Designing a minibinder against an actinomycete ATP/GTP-binding protein

This site on an ATP/GTP-binding protein from Actinomycetes asks a binder to handle two kinds of chemistry at once. A strand offers backbone hydrogen bonds, while nearby loops mix prolines and leucines with polar and charged side chains. All binding effects and structures described here were predicted by computation, and none was measured in a laboratory.

Target sequence: MAQLARSSFVLPDPVIHASPRPEHLQLVGLPTWLWIDRGMWKPKSVTASVPGVSVTVTAKPALVVWWMGDGGKARCDGPGTPYSVGAAPAASSSDCSYTYSTSSAGQPENAFLVKSAITWTVRWSSGGQTGVLAPLTTTAASAFQVAQAQSLTTAPREV

Starting binder, 80 residues: STRTLRVEIDGDRLRVAIPPDIDPEDRLIIAKRAAVPVLRERGLPPEEFRLTGAELLDDGSVAFRFRRLRRDRERRDQAQ

Predicted complex (target, then binder):
């Protein structure tokens, strides 16, 4: 009956955010800040009842895994921290970032397909008893364009 | 063409052209970020570079200009 309640969950997919924004250019060699919308980063519960028993199942968001499209991954223990406008240009996020080592040139649409997956820990409670169930996963995808900054000026005189 | 932002550097001067499809509010931030890897490759400290101007180009791009401010350079501190 806890498994039936678990299977009836409708959990939100992550809303992907990044700095620079996904529709803009990320830069090789600089950290891309990663986060998901905080509004969905909260527990969700469902209660199921059968004759004589009522079970509440609660899913809590716990982990976000990012597949960055270049074969790399970022594993973050929370939703990430939104980029601060005052942060230095090369500053890394305190908790969730990824630094690309190659541009997305040559990829389909000149972009990496980035996938984000939230792992939800699942617990049940009934009549003062509690237990753990198999985790649930929700996912989303976004396209990230990754550019390389290159000098076009050769051999400056005094360098 | 490719996913490349063009950075022109000549001694202590740097110019970054940002294409017109970038939202105006994001252009300077992106220009500052694009300067970092080019300056680091040259062993130049990005934190010493300051914005000195911007220019709208014929193709709608904006070119941001930066200059290195050093203590041992002939920079006018207060501009007498």
């Amino acid at each position: 009956m806890a498994q039936l309640a678990r299977s009836s969950f409708v959990l939100p997919d992550p809303v992907i955010h990044a700095s620079p924004r996904p529709e803009h250019l990320q830069l090789v060699g600089l950290p891309t800040w990663l986060w998901i919308d905080r509004g969905m980063w909260k527990p969700k519960s469902v209660t199921a009842s059968v004759p004589g028993v009522s079970v509440t199942v609660t899913a809590k968001p716990a982990l976000v895994v990012w597949w960055m499209g270049d074969g790399g991954k970022a594993r973050c223990d929370g939703p990430g921290t939104p980029y601060s406008v005052g942060a230095a240009p090369a500053a890394s996020s305190s908790d969730c970032s990824y630094t690309y080592s190659t541009s997305s040139a040559g990829q389909p649409e000149n972009a990496f397909l980035v996938k984000s997956a939230i792992t939800w820990t699942v617990r049940w409670s009934s009549g003062g008893q509690t237990g753990v169930l198999a985790p649930l996963t929700t996912t989303a995808a976004s396209a990230f364009q990754v550019a390389q900054a290159q000098s076009l000026t050769t051999a400056p005189r005094e360098v | 063409s490719t996913r490349t932002l063009r950075v022109e550097i000549d001694g202590d001067r740097l110019r970054v052209a940002i294409p017109p499809d970038i939202d105006p509010e994001d252009r300077l931030i992106i220009a500052k970020r694009a300067a970092v890897p080019v300056l680091r490759e040259r062993g130049l400290p990005p934190e010493e570079f300051r914005l000195t101007g911007a220019e709208l180009l014929d193709d709608g791009s904006v070119a941001f200009r930066f200059r290195r401010l050093r203590r041992d350079r002939e920079r006018r501190d207060q501009a007498q």

In the starting model, the binder's first strand paired with target Q148, Q150 and L152. An acidic binder loop met target R21 and H24, and the first helix lay across target L30, P89 and A149. Each variant was compared with the current lead, initially this design.

The first variant changed I to Q at position 9, in the strand, and E to R at position 25, in the loop. I9 had grazed target S151 and T153, and E25 had formed a salt bridge with target R21. The ranking was essentially unchanged, and neither mutation was kept. Q9 brushed target L152 and R25 put a positive charge near target R21, suggesting that this salt bridge was dispensable.

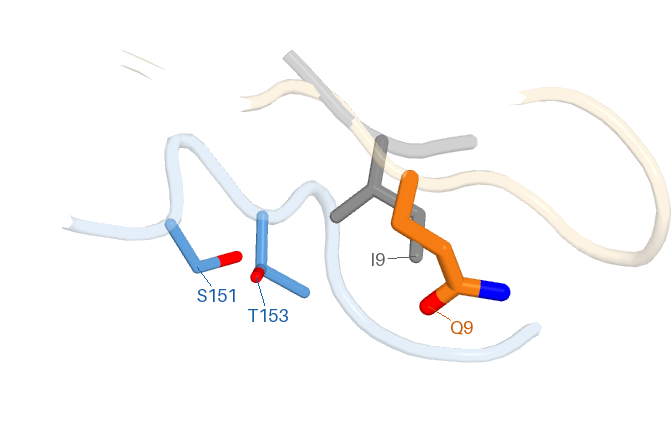
I to Q at position 9 beside target S151 and T153, with the old side chain gray, the new one orange and target residues blue. Each close-up shows one of several predicted models, with close polar atoms joined by dashes; the description keeps to bonds found in a majority of the models.

Two helix mutations followed, V to F at position 38 and R to Y at position 40. V38 had rested against target A149, Q150 and S151, while R40 had skimmed target L30 and A90. The pair was computed to be unfavorable and was dropped. No reliable pose emerged, though a phenyl ring may have been too bulky for valine's place against the target strand.

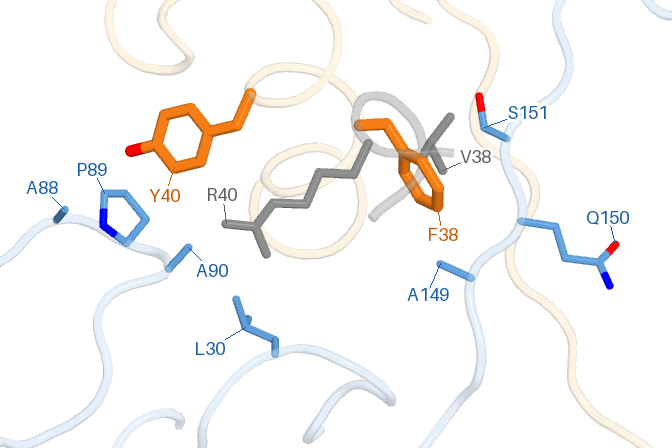
V to F at position 38 and R to Y at position 40, with target L30, A90 and A149 to S151.

Next came T to V at position 4, where the strand lay against target Q150, and K to I at position 32, where the helix lightly met target P89. This variant ranked lower and was discarded. Its placement was uncertain, so contacts could not explain the loss.

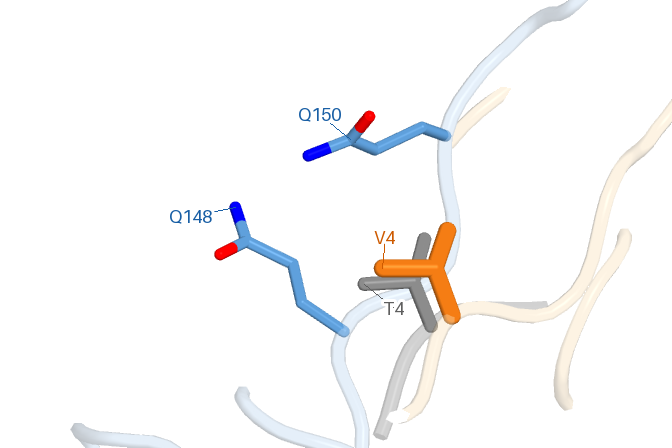
T to V at position 4, with target Q148 and Q150.

Another variant combined D to E at position 23, K to L at position 32 and A to E at position 34. D23 had paired its charge with target R21 and leaned on H24; K32 had grazed target P89, and A34 target L27 and A149. It was predicted to bind much worse and was set aside. It had no dependable pose, but a carboxylate at 34 could be costly among those nonpolar neighbors.

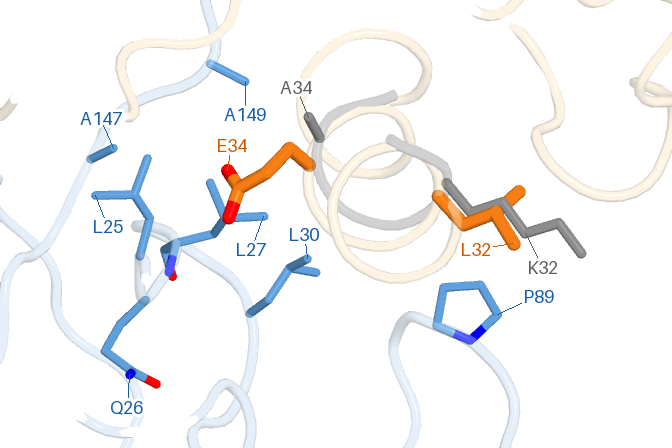
K to L at position 32 and A to E at position 34, laid onto the earlier design's pose near target L27, P89 and A149.

A to E at position 34 was also tried with R to N at position 3 and V to M at position 36. R3, just before the strand, had touched target L25 and A147 and hydrogen-bonded to Q145 and the Q148 backbone. V36 had sat on target L30 and A90. The combination ranked far lower and was not kept. Again the pose was unresolved, making the shared glutamate a suspect, although it was never tested alone.

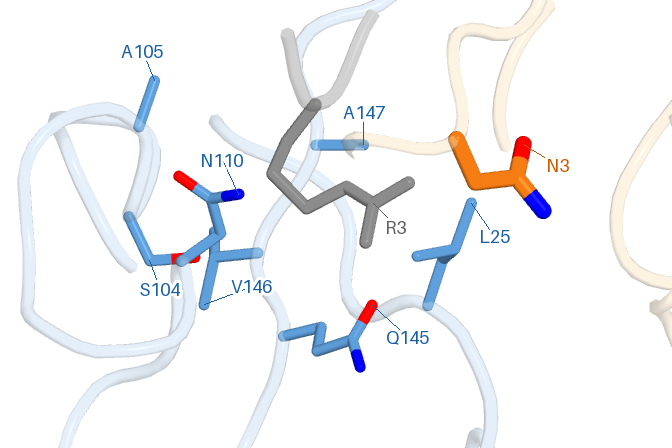
R to N at position 3, laid onto the earlier design's pose near target L25, Q145 and A147.

R to E at position 3 reversed the charge beside target L25, Q145 and A147. The predicted effect was neutral, and the current lead stayed. E3 lay against target A105 and retained the backbone bond to Q148, which probably mattered more than the side chain.

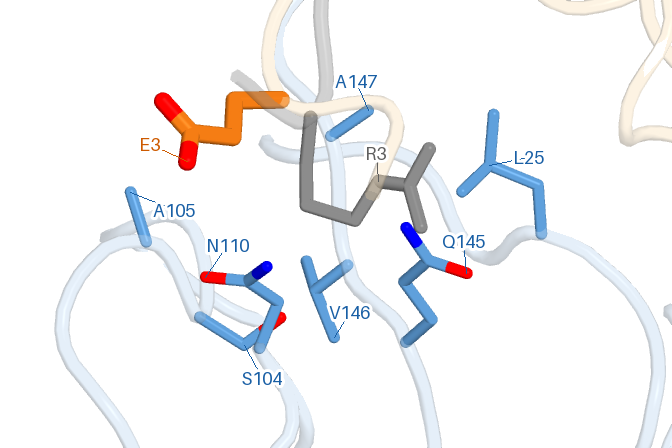
R to E at position 3, with target L25, A105 and Q145.

R to H at position 3 then accompanied I to L at position 29 and I to L at position 30, both in the helix. R3 had its original contacts, I29 had no stable partner, and I30 had only brushed target H24 and L27. This variant was predicted to bind far better and became the current lead. H3 met target A105 and still bonded to Q148, L29 settled on target Y83 and P89, and binder L30 on target L27. Leucine suits helices better than isoleucine and plausibly reached these hydrophobic surfaces more easily, but no mutation was isolated.

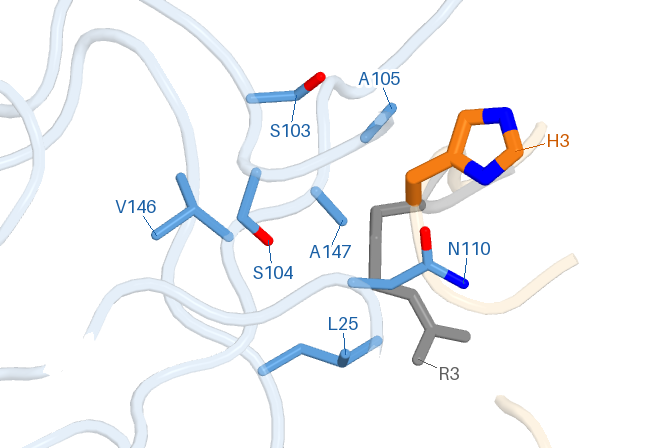
R to H at position 3, with target L25, A105 and N110.

The following variant made L to E at position 30, which had rested on target L27, and R to N at position 40, which had skimmed target L30 and A90. It was computed to be strongly unfavorable and was dropped. No pose could be trusted, but placing a charge against a leucine was a likely cost.

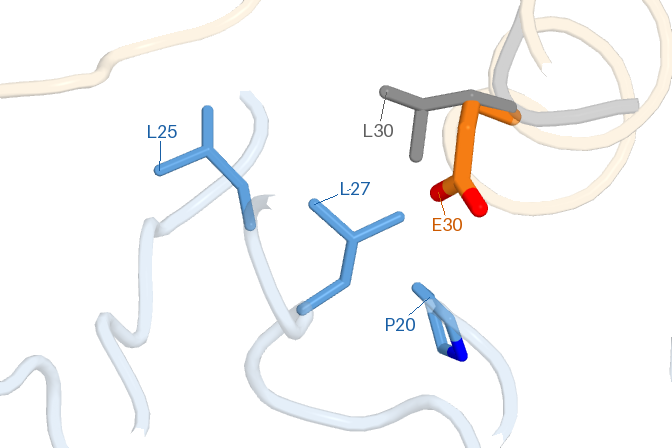
L to E at position 30, with target P20, L25 and L27.

V to I at position 7 was paired with V to H at position 36. V7 had made backbone bonds to target Q150 and L152, and V36 had covered target L30 and A90. The variant ranked lower, leaving the current lead in place. I7 preserved the strand pairing, but H36 reached only A90, and binder P37 also left target L30. The polar ring may have disturbed that packing.

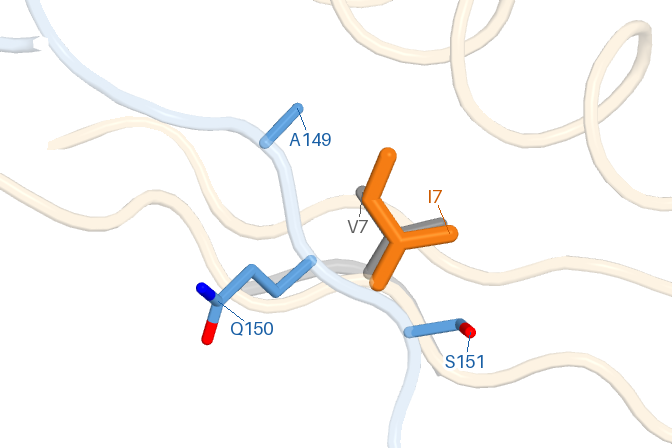
V to I at position 7, with target A149, Q150 and S151.

Farther along the helix came E to Q at position 41, which had no lasting target contact, and R to Q at position 42, which had hydrogen-bonded to target S151. Predicted binding was about the same, and neither was retained. Q41 stayed clear and Q42 merely grazed target S151 and T153, so the lost bond seemed to contribute little.

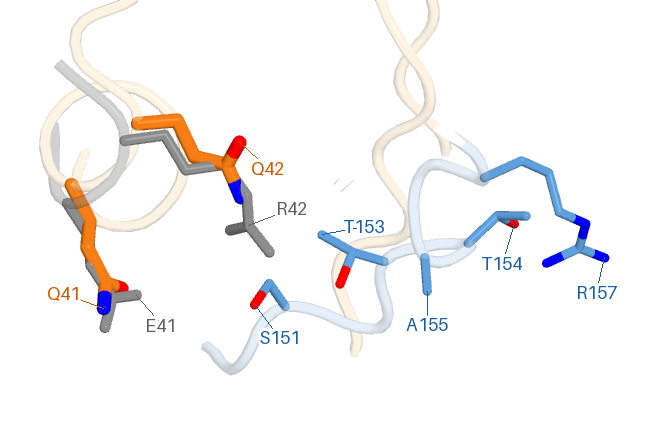
R to Q at position 42 and E to Q at position 41, with target S151 and T153.

The next mutations were R to P at position 6, which lay against target L152, and P to D at position 24, a loop residue without a regular partner. Together they were computed to be favorable, and both entered the current lead. P6 still touched L152 and D24 remained off the target. The contacts did not explain the gain, which might reflect a change in backbone preferences.

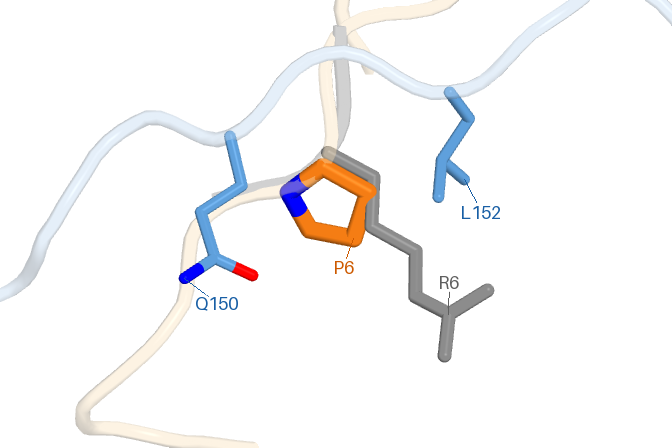
R to P at position 6, with target Q150 and L152.

P to A at position 37 replaced a helix proline that had pressed on target L30. This single mutation was predicted to bind better and was carried forward. A37 only brushed target V28, L30 and A149, and binder V36 lost its packing, but binder D26 gained contact with target P20 and hydrogen bonds to H24 and the R21 backbone. Alanine restores the backbone NH that proline lacks, so a more regular helix may have seated the loop better.

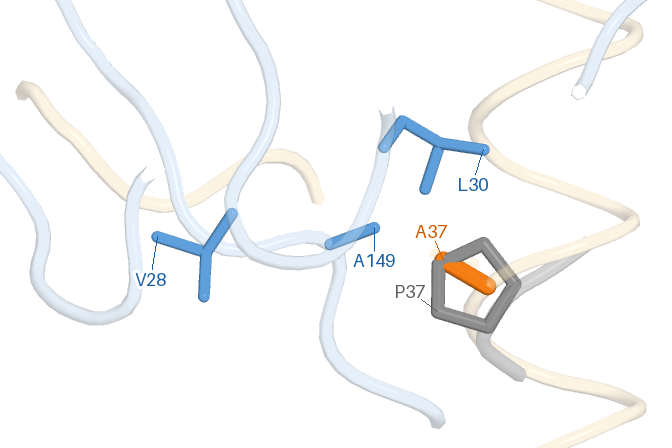
P to A at position 37, with target V28, L30 and A149.

In the loop, I to W at position 22 was combined with D to Y at position 23. I22 had touched target H24, and D23 had held target R21 by a salt bridge and H24 by packing and a backbone hydrogen bond. The variant ranked much lower and was discarded. W22 reached target H24 and L25, and Y23 lay against R21, but binder E25 and D26 lost their bonds to that arginine. The large rings apparently disrupted the polar network.

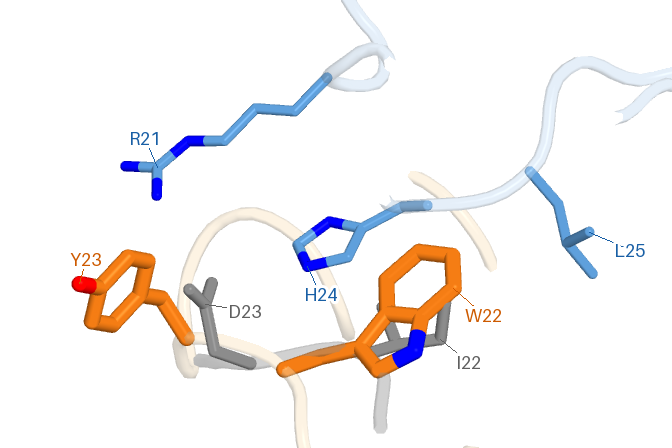
I to W at position 22 and D to Y at position 23, with target R21, H24 and L25.

Another variant made H to R at position 3 and K to R at position 32. H3 had rested on target A105 and N110 while bonding to Q148, and K32 had lain on target P89. The ranking hardly moved, so the current lead stood. The arginines kept those contacts except N110, suggesting that the earlier large gain owed more to the leucines than to histidine.

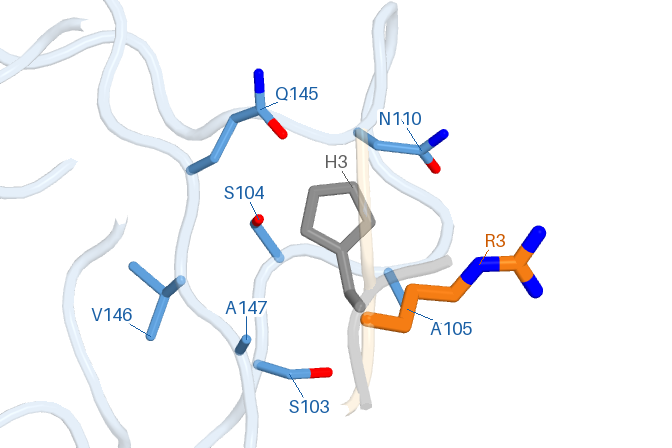
H to R at position 3, with target A105 and N110.

H to R at position 3 was then joined by I to V at position 9 and A to P at position 37. Besides the contacts of H3, I9 had bonded to the target L152 backbone, and A37 had grazed target V28, L30 and A149. This set was predicted to bind far worse and was dropped. R3 shifted to target L25, and the backbone bonds at positions 3 and 9 disappeared. P37 regained target L30 while binder D26 lost its recent gains, consistent with proline carrying part of the cost.

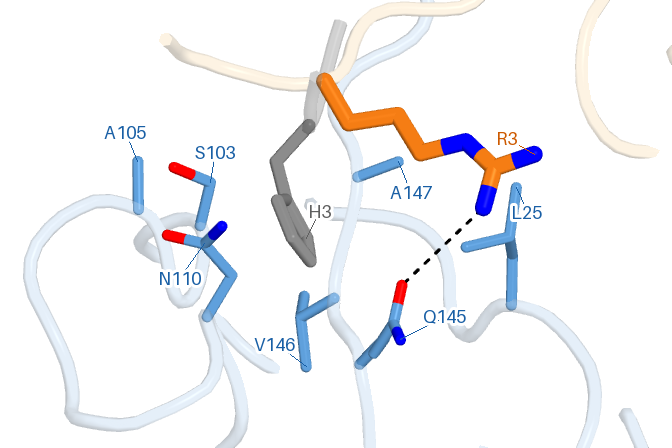
H to R at position 3, with target L25, A105 and N110.

D to R at position 21, a loop residue that had brushed target H24, came with R to K at position 33, which had lain across target P20, L30 and P89 and bonded to the P31 and P89 backbone. The variant ranked higher and became the current lead. K33 preserved those contacts, while binder R21 hydrogen-bonded to target Q145 and the E23 and H24 backbone. Arginine's reach and hydrogen-bond donors plausibly helped, though the mutations were not separated.

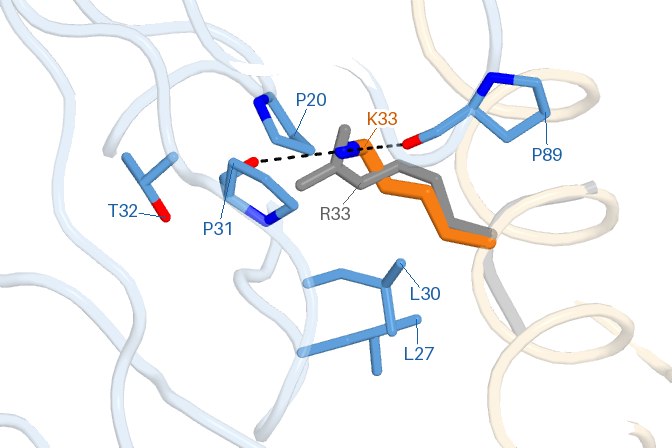
R to K at position 33, with target P20, L30, P31 and P89.

R to Y at position 42 replaced a side chain that had hydrogen-bonded to target S151 and T153. It was computed to be neutral and was not adopted. Y42 both bonded to and packed against S151, so this position again appeared tolerant.

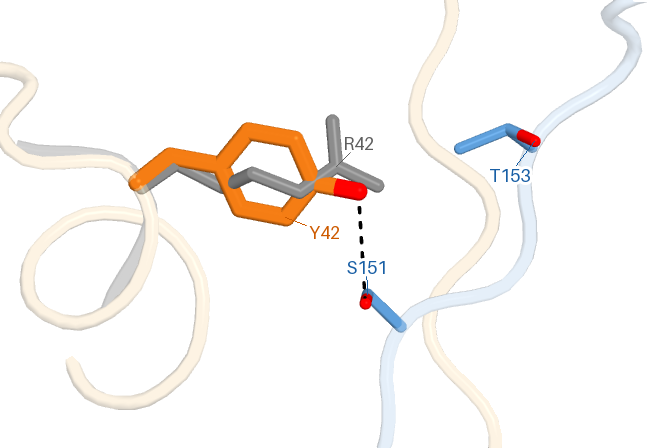
R to Y at position 42, with target S151 and T153.

The best design overall carried H3, P6, R21, D24, L29, L30, K33 and A37. It ranked far higher than the start and had a confidently predicted interface.

Final sequence: STHTLPVEIDGDRLRVAIPPRIDDEDRLLLAKKAAVAVLRERGLPPEEFRLTGAELLDDGSVAFRFRRLRRDRERRDQAQ

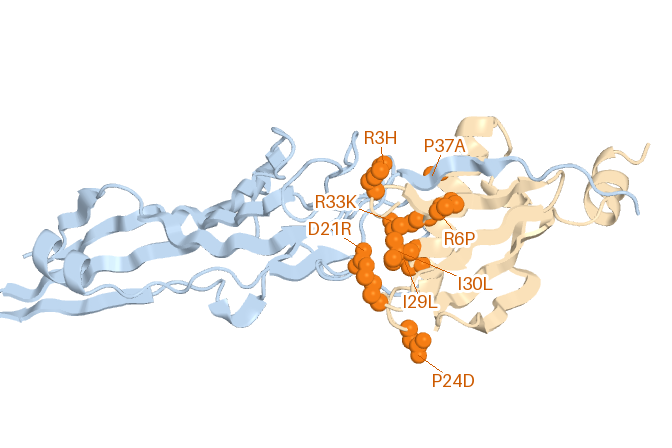
The final complex, with the target pale blue, the binder pale orange and side chains that differ from the start as orange spheres.

The predictions favor backbone pairing from binder positions 3, 5, 7 and 9 to target Q148, Q150 and L152. In the helix, they favor leucines at 29 and 30 against target Y83 and L27, lysine or arginine at 33 reaching the target P31 and P89 backbone, and alanine over proline at 37. In the loop, they favor aspartates at 23 and 26 facing target R21 and H24, with arginine at 21 donating hydrogen bonds. Positions 3 and 42 accepted varied side chains. With less certainty, since these mutations came in groups, the predictions argue against acids at 30 and 34, aromatic rings at 22 and 23, and anything bulkier than valine at 36 and 38.